# Nanobody variants against a HicB-like antitoxin

The target was the HicB-like antitoxin of toxin-antitoxin system domain-containing protein from Cyanophyceae.

Target sequence: MPLKRSGEKKMKKLKYRIVIQWSDEDNCYLVGLPDFPGQKWRTHGSTYAESVKNAEEVLESLMELYQKLGESLPEPEINKKREILQK

Starting nanobody, numbered sequentially along the chain: EVQLVESGGGVVQPGGSLRLSCAASGFTFDDSDDYWYRQAAGIERELIAAIDTDGNAYYVDSVKGRFTISRDNSENTMYLQMNSLRAEDTGLYYCARWAYERGKEYPASLSMSWGQGTLVTVSS

Computed backbone of the complex, before any changes:
Amino acid sequence: MPLKRSGEKKMKKLKYRIVIQWSDEDNCYLVGLPDFPGQKWRTHGSTYAESVKNAEEVLESLMELYQKLGESLPEPEINKKREILQK
Amino acid sequence: EVQLVESGGGVVQPGGSLRLSCAASGFTFDDSDDYWYRQAAGIERELIAAIDTDGNAYYVDSVKGRFTISRDNSENTMYLQMNSLRAEDTGLYYCARWAYERGKEYPASLSMSWGQGTLVTVSS
């Protein structure tokens, strides 16, 4: 019976950075995905929890866009030495 | 407050060319990625091209080499030059931007703003 290969069937362990930053001007948390080129802020949230949920949805949408455009996904920053200051 | 208005559609014969424009207002272009989508009758919209904030352009395979996306930030306008048009390119063409809108409640999903579309018909 063949073993199911994790990672190839679903991307359970995504390693991209998520930045969540409060904005007084917008009265919300702004959310960025700094490993992806282009636009600095991708979505937002009214709480940290909502911001993380929205970040994951946007990340999934971005990965679909890359696939449709035939582009390789950006390399996560994980191969830089572990950042002592919290990645 | 953010508005996108497409123009430049029309009727053209196979092999012809059209240039679509997308005029934008209510924001600064330098902080958003922008997109062209199209929709044939009875089908969901499909992505065809993108341009990021650095000006890098990307295309789906079906339009590579025939279509060129570009942007003029000084005029808040994005363009789609379409060459070597085919019957299967017929449809409504939409510009879109990946944006959050200042002062609005934000949805949980991807934040895209859309125009109303401009019709391109490629027929003999």
């Amino acid at each position: 019976m063949p073993l199911k290969r994790s990672g190839e069937k679903k991307m359970k362990k995504l390693k991209y950075r998520i930045v969540i930053q409060w904005s007084d001007e917008d009265n919300c948390y702004l959310v960025g995905l700094p490993d992806f080129p282009g636009q600095k802020w991708r979505t937002h949230g009214s709480t940290y929890a909502e911001s993380v949920k929205n970040a994951e949805e946007v990340l999934e949408s971005l990965m679909e866009l890359y696939q449709k455009l035939g582009e390789s996904l950006p390399e996560p920053e994980i191969n830089k030495k572990r950042e002592i200051l919290q990645k | 407050e953010v508005q996108l208005v497409e123009s430049g559609g029309g009727v053209v014969q196979p092999g012809g060319s059209l240039r679509l424009s997308c005029a934008a207002s209510g924001f600064t272009f330098d902080d958003s990625d922008d997109y062209w989508y199209r929709q044939a009758a009875g089908i969901e919209r499909e992505l065809i091209a993108a341009i990021d904030t650095d000006g890098n352009a990307y295309y789906v395979d079906s339009v590579k080499g025939r279509f060129t996306i570009s942007r003029d930030n000084s005029e808040n306008t994005m363009y789609l030059q379409m060459n070597s048009l085919r019957a299967e390119d017929t449809g409504l063409y939409y510009c879109a931007r990946w944006a959050y809108e200042r002062g609005k409640e934000y949805p949980a999903s991807l934040s895209m703003s859309w125009g109303q579309g401009t019709l391109v018909t490629v027929s003999s």

All structures and binding effects described here were predicted by computation, and none was measured.

## 1. Y100L

Binder Y100, in CDR3, rested against target L30. The Y100L variant was predicted to bind about as well as the starting design, which remained the baseline. Leucine contacted target W41, T43 and H44 instead, suggesting that one set of nonpolar contacts had compensated for another.

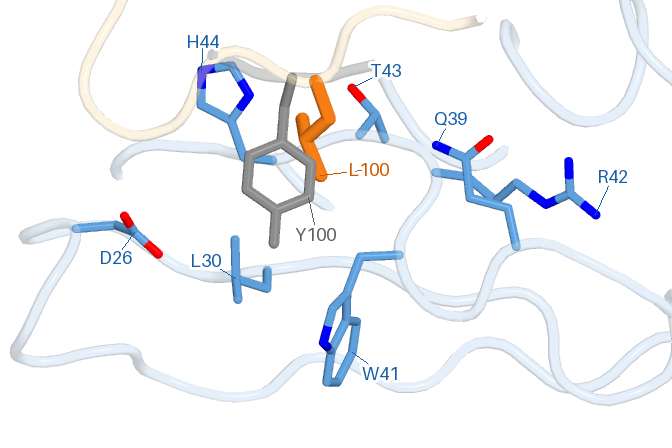
Y100L near target L30, W41, T43 and H44, with the old side chain gray, the new one orange and target residues blue. In every panel, a dashed line is a polar contact in that particular model; the text goes by what most predictions agree on, which may be fewer bonds.

## 2. S32D and A108P

Binder S32 (CDR1) grazed target Q39, and binder A108 (CDR3) grazed the target helix at N54 and E57. The candidate was expected to associate less readily than the baseline and was set aside. No reliable binding geometry emerged. Either the added charge or proline's backbone constraint could have been responsible.

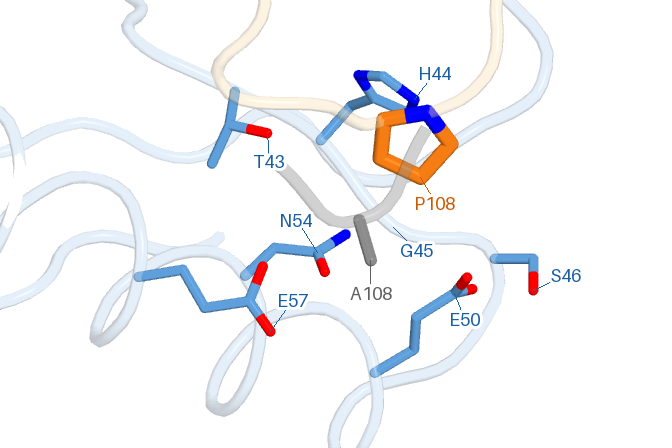
A108P near target T43, N54 and E57, with the variant superimposed on the baseline pose.

## 3. D33T and S109N

Binder D33 (CDR1) packed against target Q39, shared backbone-mediated hydrogen bonds with it and formed a salt bridge with target R42. Binder S109 (CDR3) only brushed target E57. Modelling indicated a large loss in affinity, and both edits were dropped. The complex was uncertain, but neutral threonine could not have preserved the salt bridge. A contribution from S109N was not excluded.

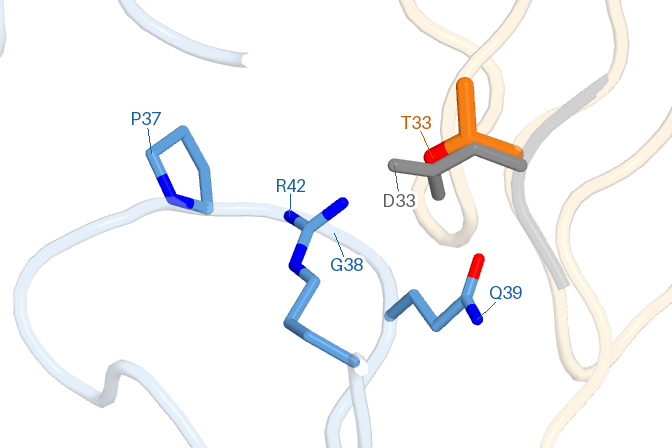
D33T near target Q39 and R42, with the variant overlaid on the baseline pose.

## 4. D30S and A108K

Binder D30 (CDR1) had no persistent target contact, while A108 (CDR3) lay at the margin of target N54 and E57. Set against the baseline, the candidate was a predicted equivalent binder and was not adopted. S30 stayed out of contact, and K108 skimmed target T43. Binder W98 gained packing against target S61 but lost its packing against Q39 and its hydrogen bond to the R42 backbone.

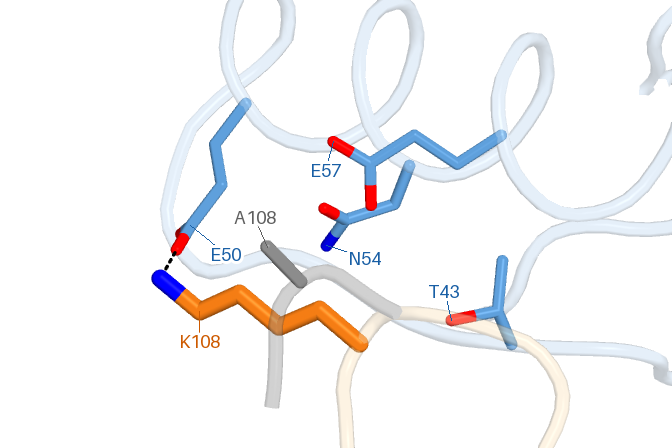
A108K beside target T43, E50, N54 and E57.

## 5. Y100R

Arginine replaced the CDR3 tyrosine that lay against target L30. The variant was predicted to associate less readily than the baseline and was discarded. It could not be placed confidently on the target. A charged group may have been poorly suited to a site that accepted both tyrosine and leucine.

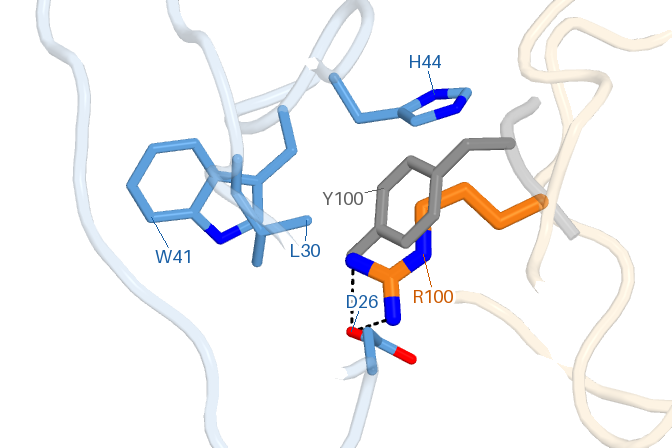
Y100R beside target D26, L30, W41 and H44.

## 6. W98Y

Binder W98 (CDR3) packed against target Q39 and the helical residues V58, L62 and L65. It also made a main-chain hydrogen bond to Q39 and a hydrogen bond to the target's R42 backbone. W98Y gave a computed loss in affinity and was not kept. Its contacts were unresolved, although the smaller ring probably covered less of the hydrophobic helix face.

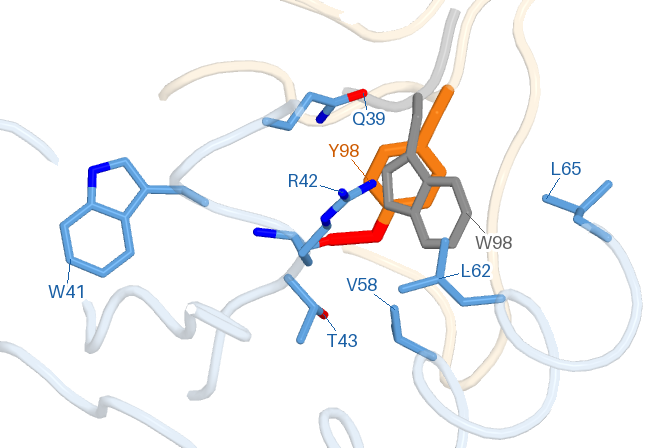
W98Y among target Q39, R42, V58, L62 and L65.

## 7. T53D and Y106H

Binder T53 (CDR2) lay against target G38 and Q39 and hydrogen-bonded to the G38 backbone. Binder Y106 (CDR3) made only glancing contact with target H44. The candidate was a weaker predicted binder than the baseline and was rejected. No dependable pose was obtained. Placing a carboxylate against the target loop may have been costly, but neither edit was examined alone.

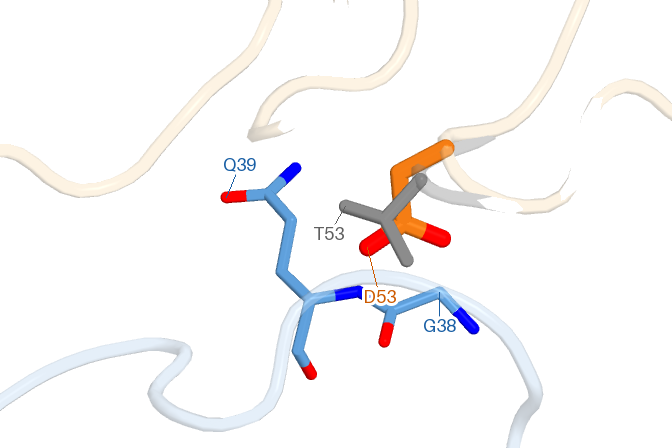
T53D beside target G38 and Q39.

## 8. W98M

Methionine replaced the CDR3 tryptophan that spanned target Q39, R42, V58, L62 and L65. The variant was expected to associate less readily, so the baseline stood. Its binding mode was uncertain. Together with W98Y, this suggested that neither hydrophobicity nor aromaticity alone could substitute for the broad indole ring.

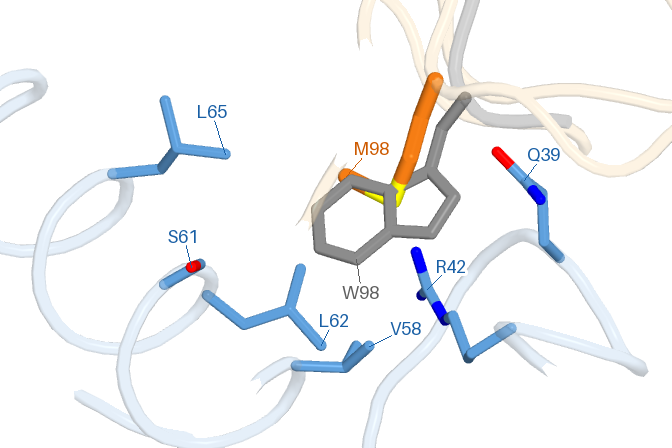
W98M among target Q39, V58, S61, L62 and L65.

## 9. R102K

Binder R102 (CDR3) packed against target E25 and D26 and formed salt bridges with both. R102K produced essentially no change in predicted affinity and was not carried forward. Lysine touched both acidic residues but bridged only to E25, implying that the D26 bridge contributed little.

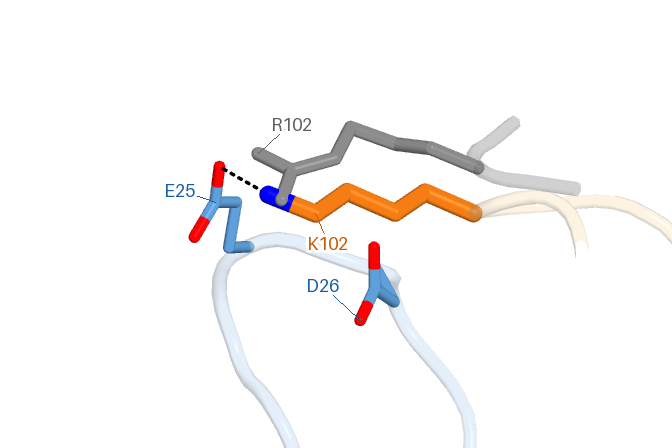
R102K beside target E25 and D26.

## 10. D33Q

This edit altered only the CDR1 aspartate that engaged target Q39 and R42. Relative to the baseline, the variant was modelled as a far weaker binder and was discarded. No trustworthy complex resulted. Glutamine can form hydrogen bonds but is longer and neutral, which pointed to a need for aspartate's charge, its short reach or both.

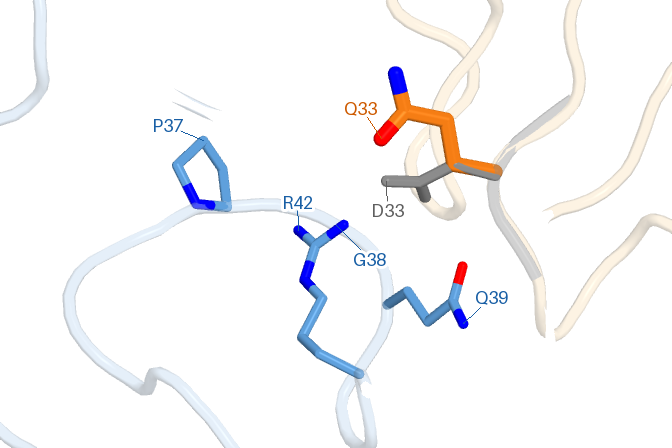
D33Q near target G38, Q39 and R42, with the variant superimposed on the baseline pose.

## 11. D34M

Binder D34, in CDR1, made no sustained contact with the target. The D34M variant was predicted to associate far more readily and became the baseline.

M34 likewise lacked a steady target partner, but contacts shifted elsewhere. Binder W98 gained packing against target S61, while binder Y100 gained packing against target R42 and a main-chain hydrogen bond to H44. Binder V60 lost its contact with target L69, and binder R102 lost its packing and salt bridge with target E25. The effect therefore appeared indirect: exchanging a charge for a nonpolar side chain may have improved packing within the nanobody and helped seat CDR3.

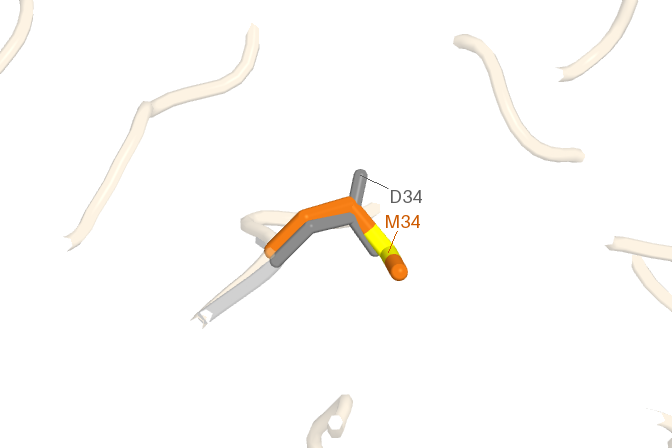
D34M, with no target residue close enough to be drawn.

## 12. D33M

In the baseline carrying M34, binder D33 lay against target G38 and Q39 and retained its hydrogen bonds to Q39 and salt bridge with R42. D33M brought a large computed loss in affinity and was dropped. The pose was unreliable. Although favored one position away, methionine offered no charge to pair with target R42, a likely cause of the loss.

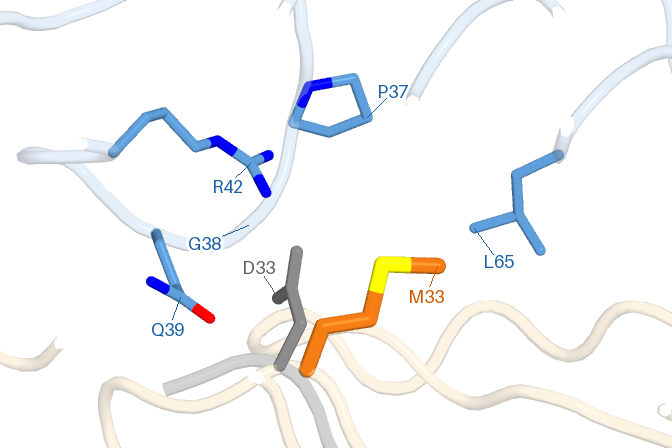
D33M near target G38, Q39, R42 and L65.

## 13. Y100N

Binder Y100 now contacted target L30, W41, R42 and T43, with a main-chain hydrogen bond to H44. The Y100N variant was predicted to be a weaker binder than the baseline and was not retained. Asparagine made only a hydrogen bond to the target's W41 backbone. The small polar side chain apparently could not supply the packing that tyrosine, or leucine in the earlier background, had provided.

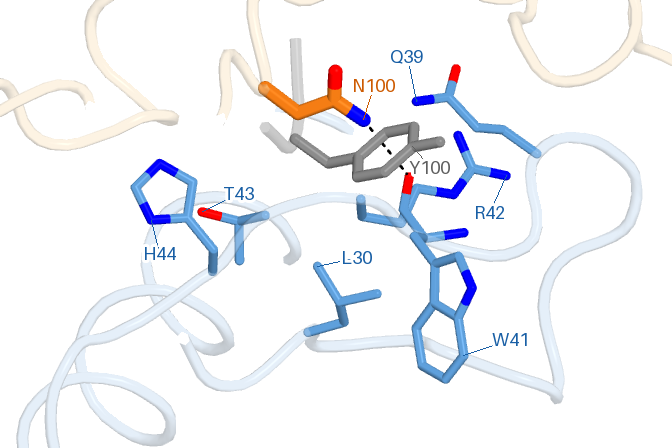
Y100N beside target L30, W41, R42, T43 and H44.

## 14. D30S and E101Y

Binder D30 (CDR1) had no stable target contact, and E101 (CDR3) only brushed target H44. The candidate was expected to associate more readily than the baseline and replaced it, carrying both edits forward alongside D34M.

S30 remained out of contact, whereas Y101 packed against target H44 and binder A108 gained packing against target N54. An aromatic ring against histidine offered a plausible explanation, although E101Y was not examined alone and D30S may have contributed.

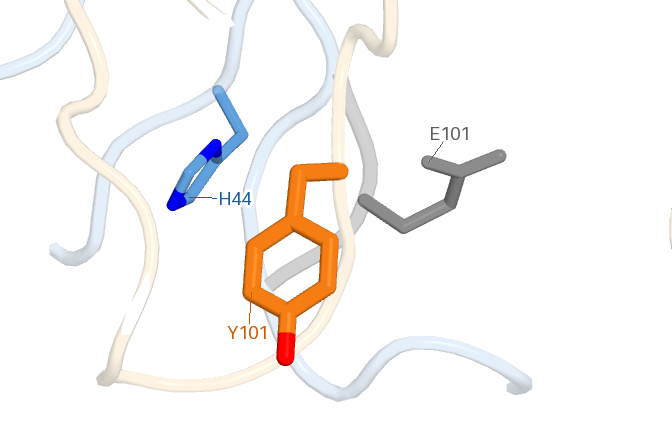
E101Y beside target H44.

## 15. S109R

In this baseline, binder S109 (CDR3) sat against target E57 and hydrogen-bonded to it. S109R yielded no appreciable change in modelled affinity, and serine was retained. Arginine only skirted target T43, N54, E57 and V58, forming no salt bridge despite the nearby glutamate. The contacts did not explain why losing the hydrogen bond cost so little.

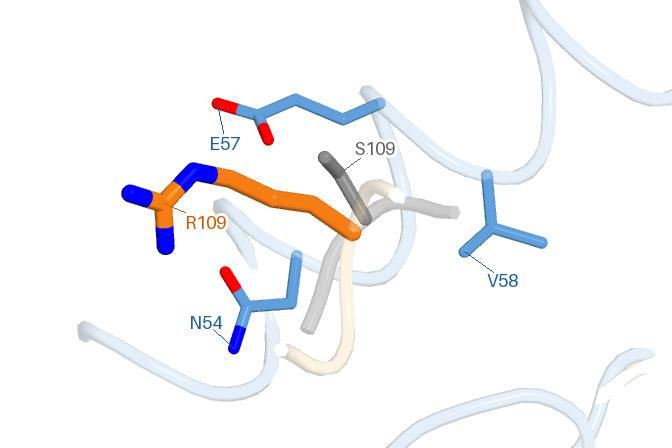
S109R near target N54, E57 and V58.

## 16. S32M and D33Y

In CDR1, binder S32 lightly touched target Q39, while D33 engaged target G38, Q39 and R42. Compared with the baseline, the candidate was a far weaker predicted binder and was rejected. Its contacts could not be assigned. Replacing the compact acid with a bulky neutral ring was the likely cause, given the single edits at position 33, though the effect of S32M was unknown.

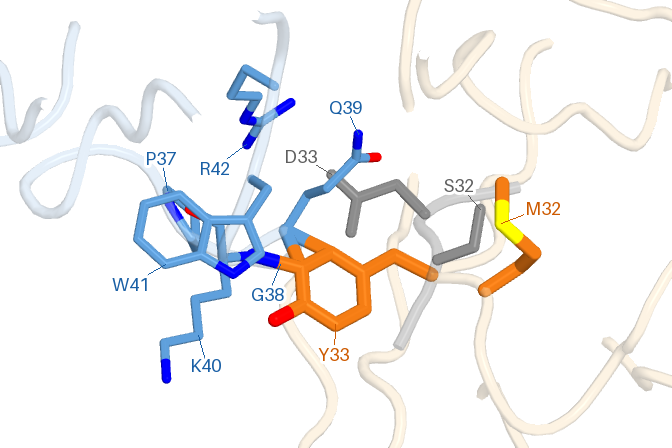
D33Y and S32M near target G38, Q39, K40 and R42.

## 17. Y59R

Binder Y59 (CDR2) made marginal contact with target L69. The variant was predicted to associate about as readily as the baseline and was not adopted. Arginine was similarly peripheral, while binder V60 regained packing against target L69. Position 59 appeared to contribute little with either side chain.

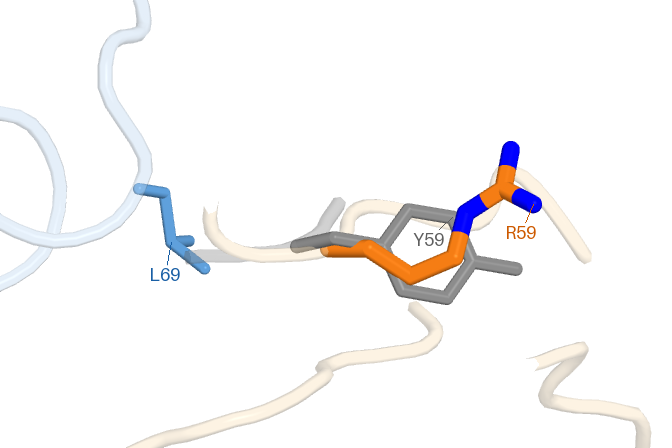
Y59R beside target L69.

## 18. D33N and R102D

Binder D33 contacted target G38 and Q39 and paired with R42, whereas binder R102 no longer had a consistent target partner. The two edits gave a large predicted loss in affinity and were discarded.

N33 preserved the hydrogen bonds and packing with target Q39 but lost the G38 contact and the R42 salt bridge. D102 made no lasting contact, and binder A108 lost a main-chain hydrogen bond to target T43. Because asparagine closely matches aspartate in shape, the result supported a role for charge at position 33. Repulsion between binder D102 and target E25 and D26 could also have contributed.

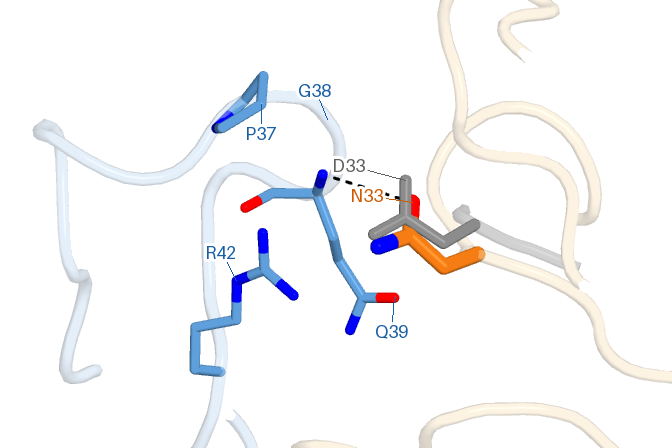
D33N beside target P37, G38, Q39 and R42.

## 19. A99K and Y100W

In CDR3, binder A99 had no regular target contact, while Y100 lay against target L30, W41, R42 and T43 and hydrogen-bonded to H44. The candidate was computed to be a weaker binder than the baseline and was set aside.

K99 found no steady partner, and W100 kept only the packing against target L30 and T43. Binder W98 lost its interactions with target Q39 and its hydrogen bond to the R42 backbone, although binder D52 gained contact with target G38. The larger ring, the lysine or both may have displaced CDR3.

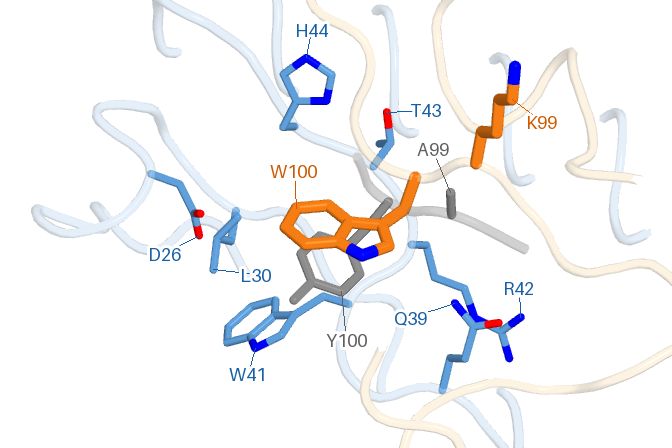
Y100W and A99K near target L30, Q39, R42, T43 and H44.

## Final design and predicted preferences

The best design overall was candidate 14, which carried D30S, D34M and E101Y. It was predicted to bind far more strongly than the starting nanobody, and its interface was modelled with moderate confidence.

Final sequence: EVQLVESGGGVVQPGGSLRLSCAASGFTFSDSDMYWYRQAAGIERELIAAIDTDGNAYYVDSVKGRFTISRDNSENTMYLQMNSLRAEDTGLYYCARWAYYRGKEYPASLSMSWGQGTLVTVSS

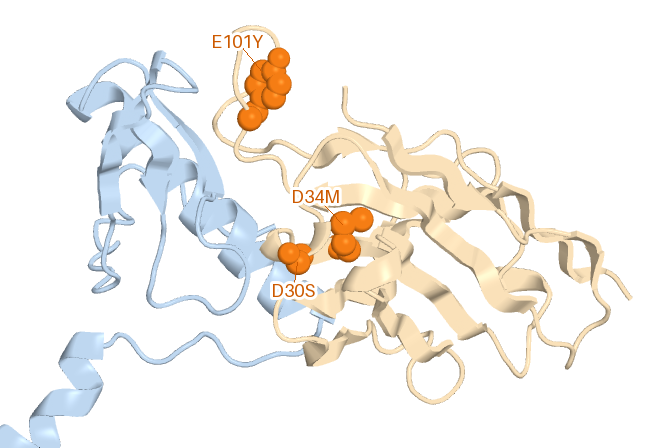
The final complex, with the target pale blue, the binder pale orange and side chains differing from the start shown as orange spheres.

The predictions favored a binder anchored by aspartate at position 33, facing target Q39 and R42, and tryptophan at 98, covering target V58, L62 and L65. Position 100 suited tyrosine or, in the starting background, leucine, packing near the target segment from W41 to H44. Methionine was strongly preferred to aspartate at 34, apparently as indirect support. Tyrosine at 101, against target H44, was favored in combination with serine at 30.

Binder T53 covered target G38 and Q39. Binder Y35, L47 and Y58, which were never varied, supplied aromatic and aliphatic packing across target L65, L69 and E71. Introducing basic side chains at binder positions 59, 108 (with D30S) or 109 offered no predicted advantage.

The predictions argued most strongly against replacing binder D33 with a neutral residue. They also disfavored smaller side chains at 98, and arginine or asparagine at 100. The combinations S32D with A108P, T53D with Y106H, and A99K with Y100W were disfavored as pairs, with individual effects unresolved.